Nanobody mutations against the UPF0102 protein E6G48_01205

The target is the UPF0102 protein E6G48_01205 from Actinomycetota. Its site combines a helix bearing both leucines and charged side chains with neighboring loops and strands.

Target sequence: MSEARQRLGRAAEALVADSLERRGMRIVARNARTSAVRGEIDLIALDGRALVFVEVKALRAGSVSGPERPAIAVGHRKRQRLRLLALAWLRDHDGSLPPHGALRFDVVGLRLDPGGRAIEWEHLREAC

Starting nanobody: EVQLVESGGGLVQAGGSLRLSCVASGIGVIFEYAAWYRQPPGNERDWVATIFPRSTNYADSVKGRFTVSRDNAKNTLYLQMNSLEPEDTATYYCWDYIRAIWGQGTLVTVSS

Computed backbone of the complex, before any changes:
């Protein structure tokens, strides 16, 4: 049960990372942990001079529960948590951060078919 | 509910100085990760400066002329702007990364 959800999440994160790179962003970290806050940041990337913290949400095709759109499953509480994790990560990496000027918080939601293909894809820039 | 209110904008001659303030309303509000942005007339909003707990960063176009700072006792973020140039004309906004909120903006006009 939870293994299948973990595989879904990892597959989605890989698809998102590939997509971001094709769009010219550079992946800085994946599944990044922090010392002060429990949890992980799915992806951290540079988009020009913006340091972008990305939450990835994936749902299975044919799911009868949960929201119609995967991206809206990342509610206010989860977006607040992403900001707290990002803050902790920045504190852990103070002095070793890549060149950047601005911070950005994005959500990418997707729905995957049984073959692992994205049949829905939504990227909400500055979603948090 | 937290609101950010910028002030200190106005008309100034080239070579002049202005200090912008951004006051956060609300109980226990502290600027920890914050920034100034500006939107020149007819253009997109551009990053100006960022202040983190232990560092500050500036856009190349303002480095050496602008200084971001904060006063935690007053819940206020500042932008000191010196040696102003006509291309600095813009509406200036403060931004709170933690709360994901913008201020209303304050207009700075630099005349030659």
């Amino acid at each position: 049960m939870s293994e299948a959800r973990q595989r879904l999440g990892r597959a989605a994160e890989a698809l998102v990372a590939d997509s971001l790179e094709r769009r010219g962003m550079r992946i800085v970290a994946r599944n990044a942990r922090t010392s002060a806050v429990r949890g992980e940041i799915d992806l951290i990337a540079l988009d020009g001079r913006a340091l972008v913290f990305v939450e990835v949400k994936a749902l299975r095709a044919g799911s009868v529960s949960g929201p119609e759109r995967p991206a809206i499953a990342v509610g206010h509480r989860k977006r607040q948590r992403l900001r707290l994790l990002a803050l902790a990560w920045l504190r852990d990496h103070d002095g070793s951060l890549p060149p950047h000027g601005a911070l950005r918080f994005d959500v990418v939601g997707l729905r995957l078919d049984p073959g692992g293909r994205a049949i829905e894809w939504e990227h909400l820039r500055e979603a948090c | 509910e937290v609101q950010l209110v910028e002030s200190g904008g106005g008309l100034v001659q080239a070579g002049g100085s202005l200090r912008l303030s951004c006051v956060a309303s609300g109980i226990g509000v502290i600027f920890e990760y914050a920034a100034w942005y500006r939107q020149p007339p007819g253009n997109e909003r551009d990053w100006v400066a960022t202040i983190f707990p232990r560092s500050t960063n500036y856009a190349d176009s303002v480095k050496g002329r602008f200084t971001v700072s904060r006063d935690n006792a007053k819940n206020t973020l500042y932008l000191q702007m010196n040696s102003l140039e006509p291309e600095d004309t813009a509406t200036y906004y403060c931004w709170d990364y933690i709360r994901a909120i913008w201020g209303q903006g304050t207009l700075v006009t630099v005349s030659s």

All structures and outcomes here are computed, and none has been checked by experiment. Numbering runs sequentially along each chain, not by an antibody scheme, and residues belong to the binder unless marked as the target's.

In the starting design, the first lead, Y33 and I98 rest on target L87, while E32 and R54 form salt bridges with target R91 and D94, respectively. W47, T50, F52 and Y97 line the target stretch from H100 to L103.

1. What follows from Y to K at position 58 and Y to N at position 97? Prediction: The pair is computed to be unfavorable. Y97 lies against target L103 and hydrogen-bonds to its backbone, whereas Y58 only grazes target R49. The mutant has no reliable placement, so blaming the lost ring at 97 is an inference.

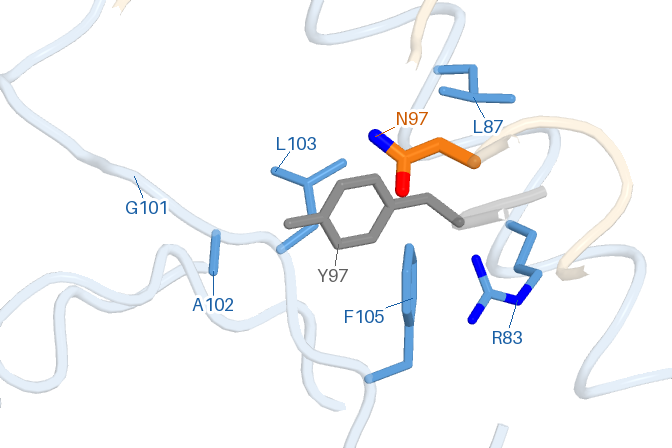
Y to N at position 97 near target L103, with the old side chain gray, the new one orange and target residues blue. The close-ups each come from a single predicted structure, whose polar contacts are dashed; a bond that most other predictions lack is treated as absent in the text.

2. How does the lead respond to N to T at position 57, Y to W at position 97 and I to D at position 98? Prediction: This set is predicted to be harmful, and its pose is uncertain. Aspartate puts a charge where I98 meets the nonpolar target L87, a plausible cost that cannot be separated from the other mutations.

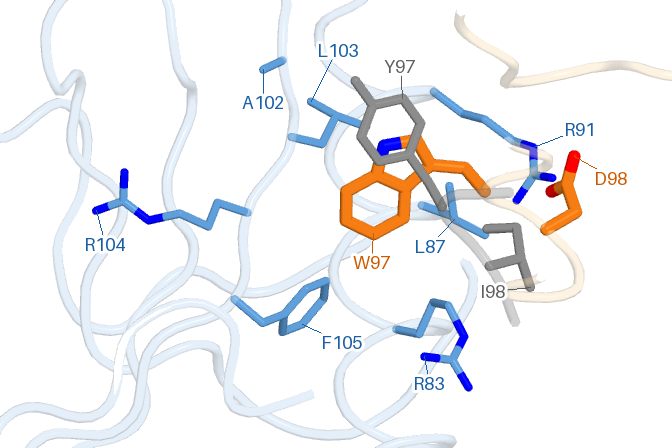
Y to W at position 97 and I to D at position 98, near target R83, L87 and L103.

3. What about T to Q at position 50 with N to L at position 57? Prediction: The computed effect is unfavorable. N57 hardly reaches target H100, but T50 hydrogen-bonds to the backbone of target G101. A longer glutamine may not fit that spacing, though there is no dependable pose to check.

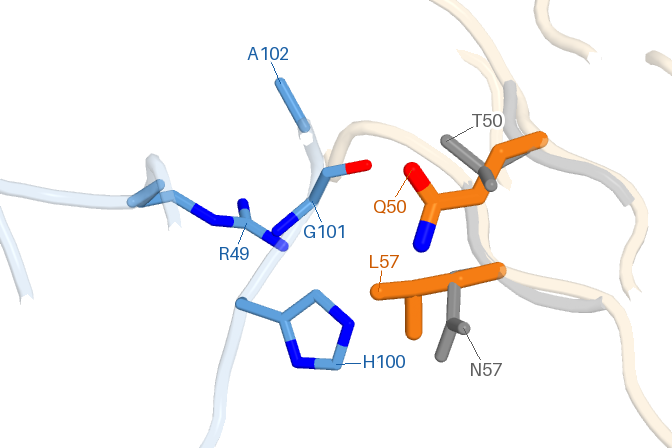
T to Q at position 50 and N to L at position 57, overlaid on the lead's pose near target H100 and G101.

4. What do Y to Q at position 33 and I to L at position 98 do? Prediction: They are predicted to be harmless but bring no gain, so the lead stays. Q33 keeps contact with target L87 and bonds to its backbone, while F52 takes over target L90. L98 retains the isoleucine's contacts and adds target L84, so nonpolar coverage seems preserved.

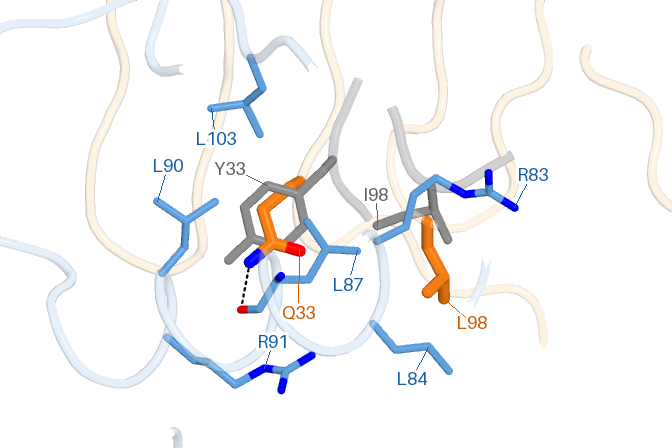
Y to Q at position 33 and I to L at position 98, near target L84, L87 and L90.

5. How does a mutant with E to W at position 32, Y to R at position 33 and R to K at position 99 fare? Prediction: It is computed to be unfavorable, with no clear docking arrangement. It removes the acid paired with target R91 and puts a charge where Y33 meets target L87 and L90. No single cause is isolated.

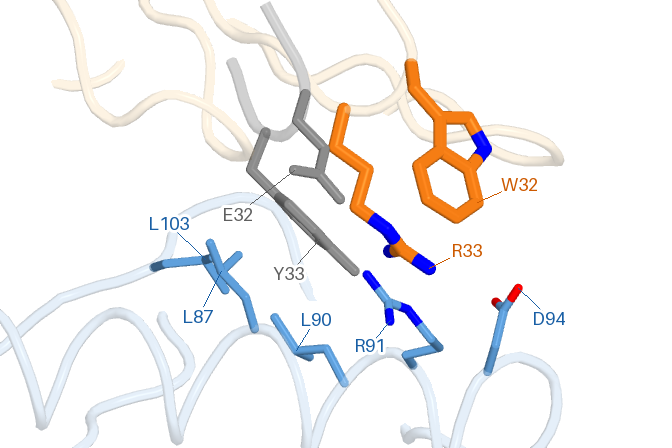
E to W at position 32 and Y to R at position 33, near target L87, L90 and R91.

6. What is the effect of R to N at position 99 alone? Prediction: The mutation is predicted to be harmless, and is not kept. Neither side chain touches the target steadily, which probably explains the indifference. Y33 gains a hydrogen bond to the backbone of target L87 without evident benefit.

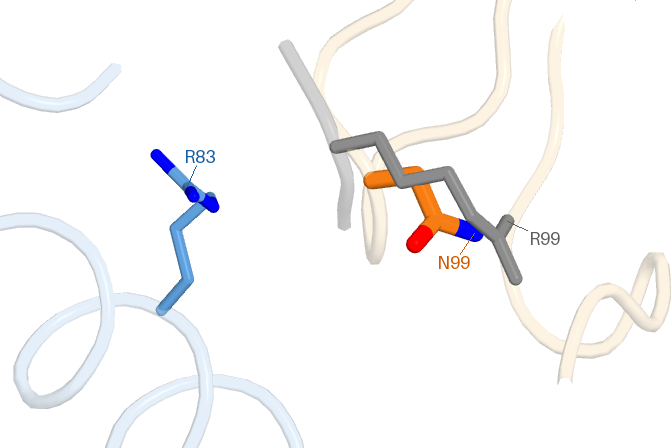
R to N at position 99, near target R83.

7. What happens with Y to F at position 33 and F to D at position 52? Prediction: Together they are predicted to be harmful. F52 sits against target H100 and L103, and a small, charged aspartate is probably a poor substitute. The mutant cannot be placed reliably, and F33 may share the blame.

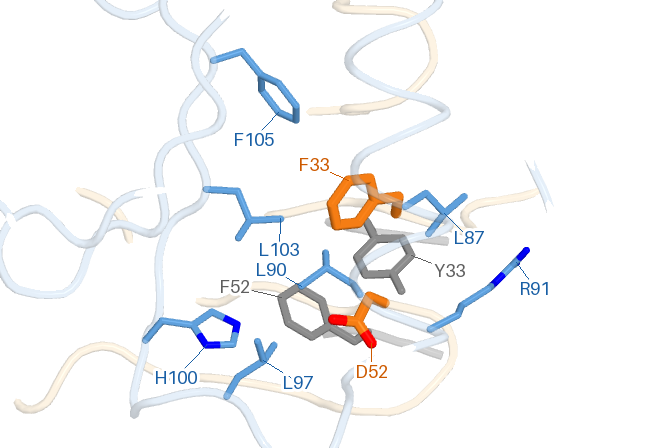
Y to F at position 33 and F to D at position 52, near target L90, H100 and L103.

8. What does Y to P at position 33 do by itself? Prediction: Proline is computed to be unfavorable, leaving no trustworthy pose. It removes the ring lying on target L87 and L90. Since glutamine is tolerated in mutant 4, the likelier problem is proline's constrained backbone and missing amide hydrogen.

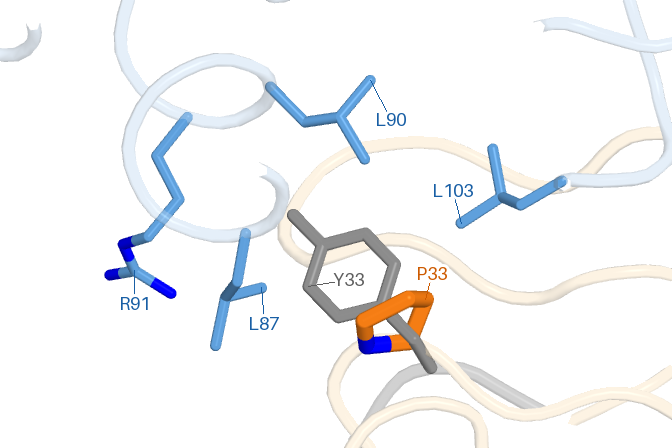
Y to P at position 33, near target L87 and L90.

9. How do E to K at position 32 and Y to E at position 58 compare with the lead? Prediction: The combination is predicted to be harmful. It gives up the salt bridge to target R91 and places an acid where Y58 skims target R49. With the pose unresolved, the contacts cannot say which matters.

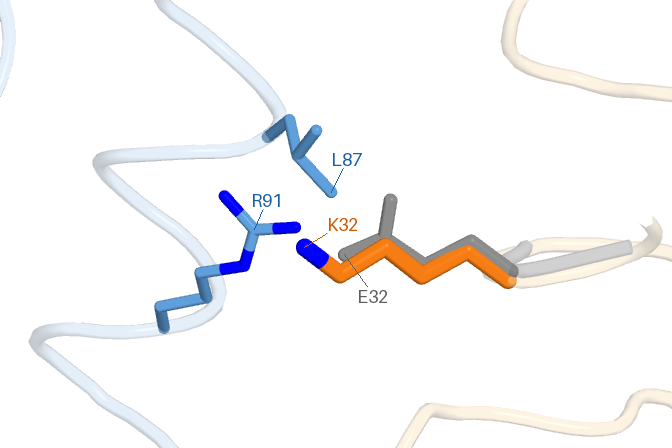
E to K at position 32, overlaid on the lead's pose near target L87 and R91.

10. What results from E to Q at position 32, Y to D at position 97 and R to H at position 99? Prediction: The outcome is computed to be unfavorable, again without a settled pose. As in mutant 1, a small polar residue replaces the ring on target L103, suggesting that position 97 needs nonpolar bulk.

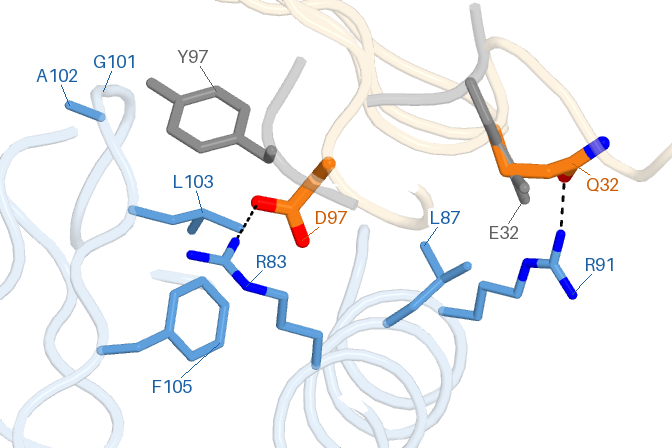
E to Q at position 32 and Y to D at position 97, near target R91 and L103.

11. What about P to R at position 53 with Y to W at position 97? Prediction: The pair is predicted to be very helpful and becomes the current lead. Unlike proline, R53 reaches the helix, forming a salt bridge with target D94 and lying along target R91 despite their like charges. The larger W97 still touches target L103, adds target R83 and A86, and hydrogen-bonds to the backbone of target R83. Y33 shifts to bond with target H100, and F52 moves onto target L90. Either mutation may drive the gain, and tryptophan now looks a less likely culprit in mutant 2.

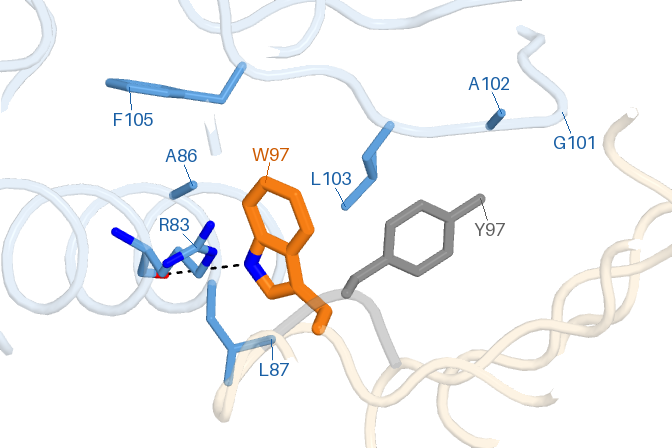
Y to W at position 97, near target R83, A86 and L103.

12. How does this lead take F to L at position 52, R to K at position 53 and A to G at position 59? Prediction: The mutant is computed to be unfavorable. L52 touches target D94 in place of L90 and R91, K53 scarcely reaches that aspartate, and W97 loses its hydrogen bond. Position 59 makes no steady contact, so the smaller side chains at 52 and 53 may simply cover the helix less well.

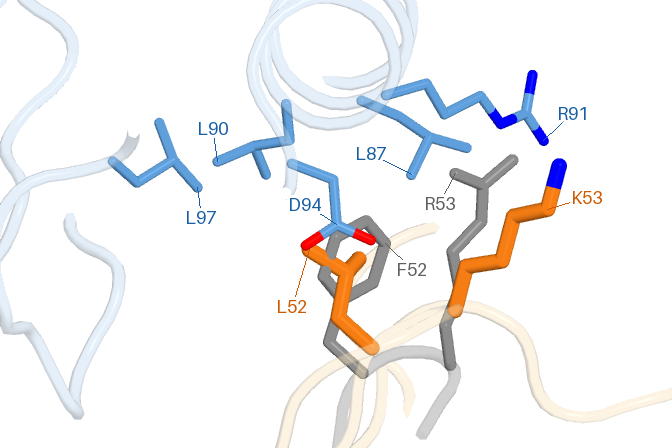
F to L at position 52 and R to K at position 53, near target L90, R91 and D94.

13. What is the effect of Y to F at position 33 alone? Prediction: Removing the hydroxyl is predicted to be harmful. The ring stays on target L103 but loses target L90 and the hydrogen bond to target H100, and W97 loses its bond to target R83. A bulky ring here may fit well only when it has a polar anchor.

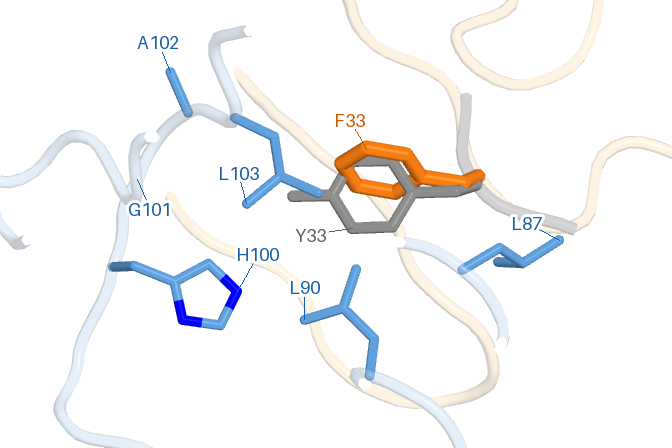
Y to F at position 33, near target L90, H100 and L103.

14. What follows from G to T at position 28, E to I at position 32 and W to F at position 97? Prediction: These are computed to be unfavorable. Position 28 makes no steady contact, and I32 keeps target L87 but drops the salt bridge. F97 packs broadly, reaching target F105, yet lacks the indole NH to bond with the backbone of target R83, which may be the cost.

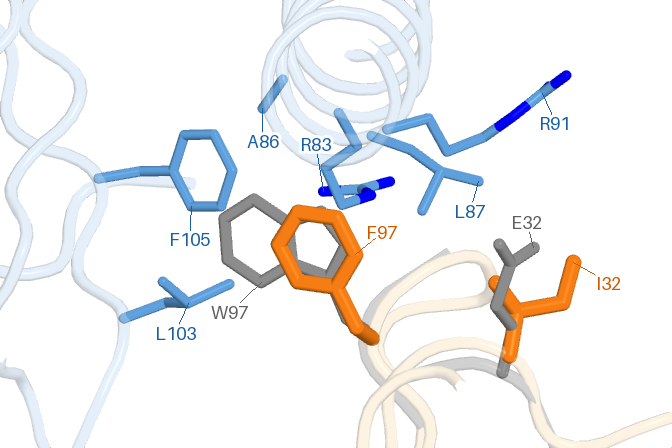
E to I at position 32 and W to F at position 97, near target R83, R91 and F105.

15. What do T to L at position 50, F to M at position 52 and R to D at position 53 do? Prediction: The predicted effect is harmful. L50 touches target G101 but loses the hydrogen bond, and M52 trades target R91 for D94. D53 pairs with target R91 while crowding the like charge of target D94, so charge reversal appears only to move the repulsion.

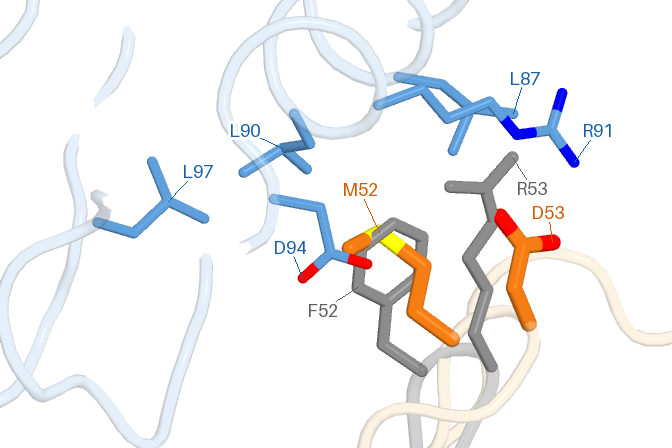
F to M at position 52 and R to D at position 53, near target L90, R91 and D94.

16. How does a mutant with Y to V at position 33, F to N at position 52 and W to L at position 97 fare? Prediction: It is computed to be unfavorable. V33 touches only target L87, N52 leaves target L90 and R91, and binder L97 meets target L87 and F105 instead of R83, A86 and L103. Shrinking all three rings probably sacrifices too much packing, though individual effects are unknown.

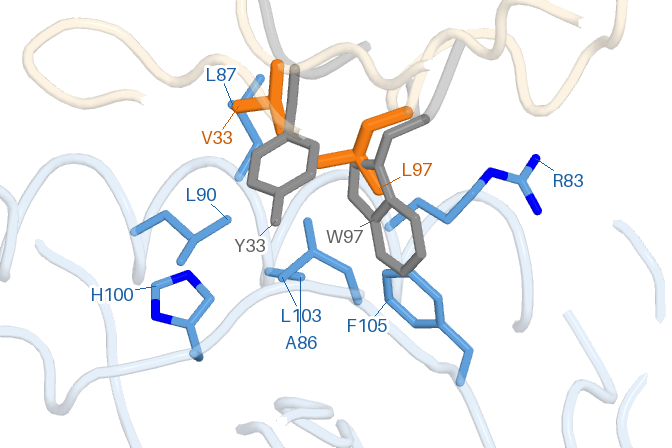
Y to V at position 33 and W to L at position 97, near target R83, L87 and L103.

17. What happens with Y to I at position 33 and N to S at position 57? Prediction: The pair is predicted to be harmless, and the current lead stands. I33 lacks the bond to target H100 but fits against target L87 and L103, which may compensate. S57, like the asparagine, only brushes target H100 and G101.

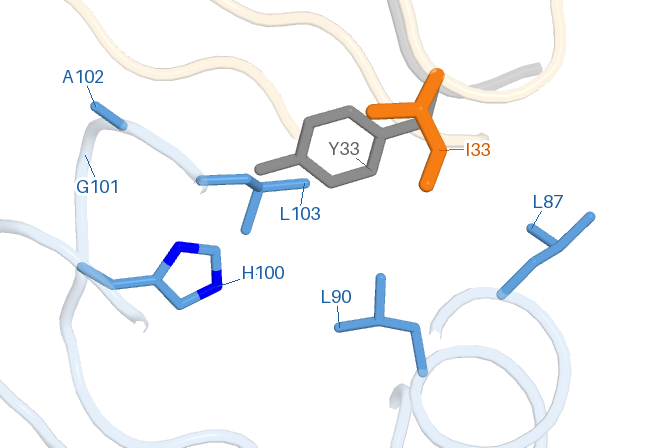
Y to I at position 33, near target L87, H100 and L103.

18. What results from Y to A at position 33, N to R at position 57 and Y to F at position 58? Prediction: This mutant is computed to be favorable and becomes the current lead. The long R57 reaches target H100 and G101, bonding to the histidine's backbone. A33 touches target L87 and may make room for its neighbors, since F52 and W97 now meet that leucine too and W97 reaches target F53. The gain belongs to the whole set, and comes despite the loss of bonds from Y58, W47 and R53 to target R49, G101 and D94, respectively.

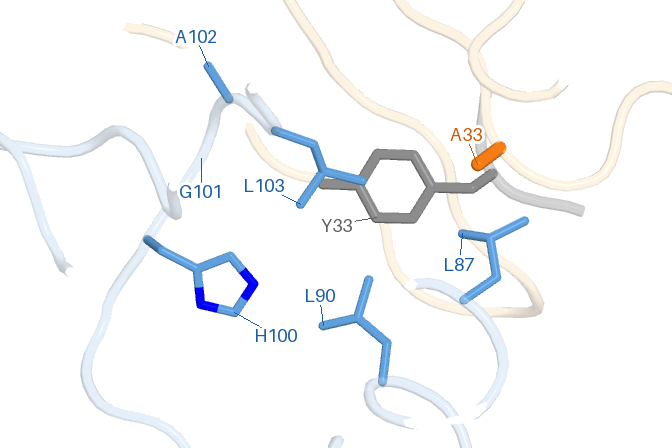
Y to A at position 33, near target L87, L90 and L103.

19. What does E to R at position 32 do by itself? Prediction: Arginine is predicted to be helpful and is kept. E32 rests on target L87 and pairs with target R91, whereas R32 merely skims target L84 and L87. I98 gains contact with target R83, but the contacts do not clearly explain the improvement. The salt bridge appears dispensable in this lead.

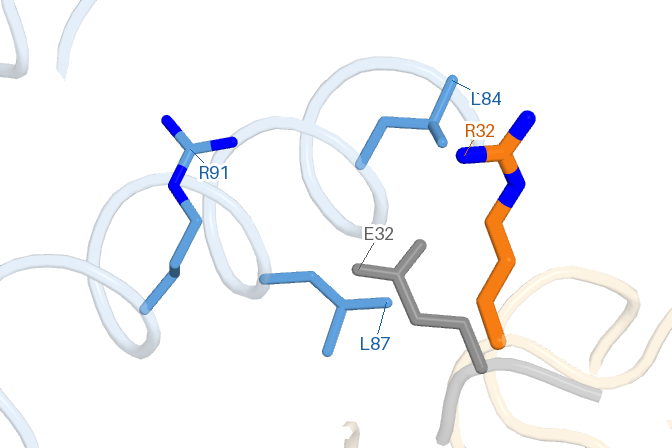
E to R at position 32, near target L84, L87 and R91.

Mutant 19 is the best design overall and is predicted to be far more favorable than the start. It carries the new residues R32, A33, R53, R57, F58 and W97.

Final sequence: EVQLVESGGGLVQAGGSLRLSCVASGIGVIFRAAAWYRQPPGNERDWVATIFRRSTRFADSVKGRFTVSRDNAKNTLYLQMNSLEPEDTATYYCWDWIRAIWGQGTLVTVSS

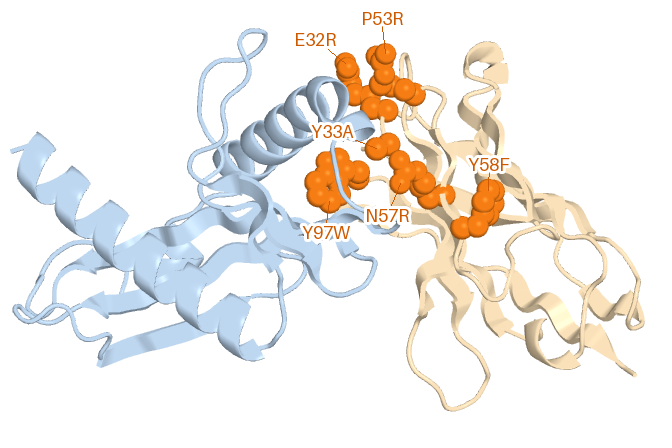
The final complex, with the target pale blue, the binder pale orange and side chains that differ from the start as orange spheres.

The predictions favor a binder that covers the nonpolar surface between the target's helix and strand. Tryptophan at 97 is central, touching target F53, R83, L87 and L103 to F105 while hydrogen-bonding to the helix backbone. Phenylalanine at 52 covers target L87, L90 and R91, and an aliphatic residue at 98 covers target L84 and L87. Beside them, position 33 can be as small as alanine.

Around this core, the predictions favor T50 bonded to the backbone of target G101, W47 against target G101 and A102, and arginines at 32, 53 and 57, although only the one at 32 is tested alone. In the final model, R53 lies along target R91, R57 links target D94 and H100, and D60 pairs with target R49. The predictions argue against proline or phenylalanine at 33. Less certainly, because the evidence comes from combined mutations, they also disfavor replacing T50, removing the ring at 52, shrinking the side chain at 97 or placing an acid at 98.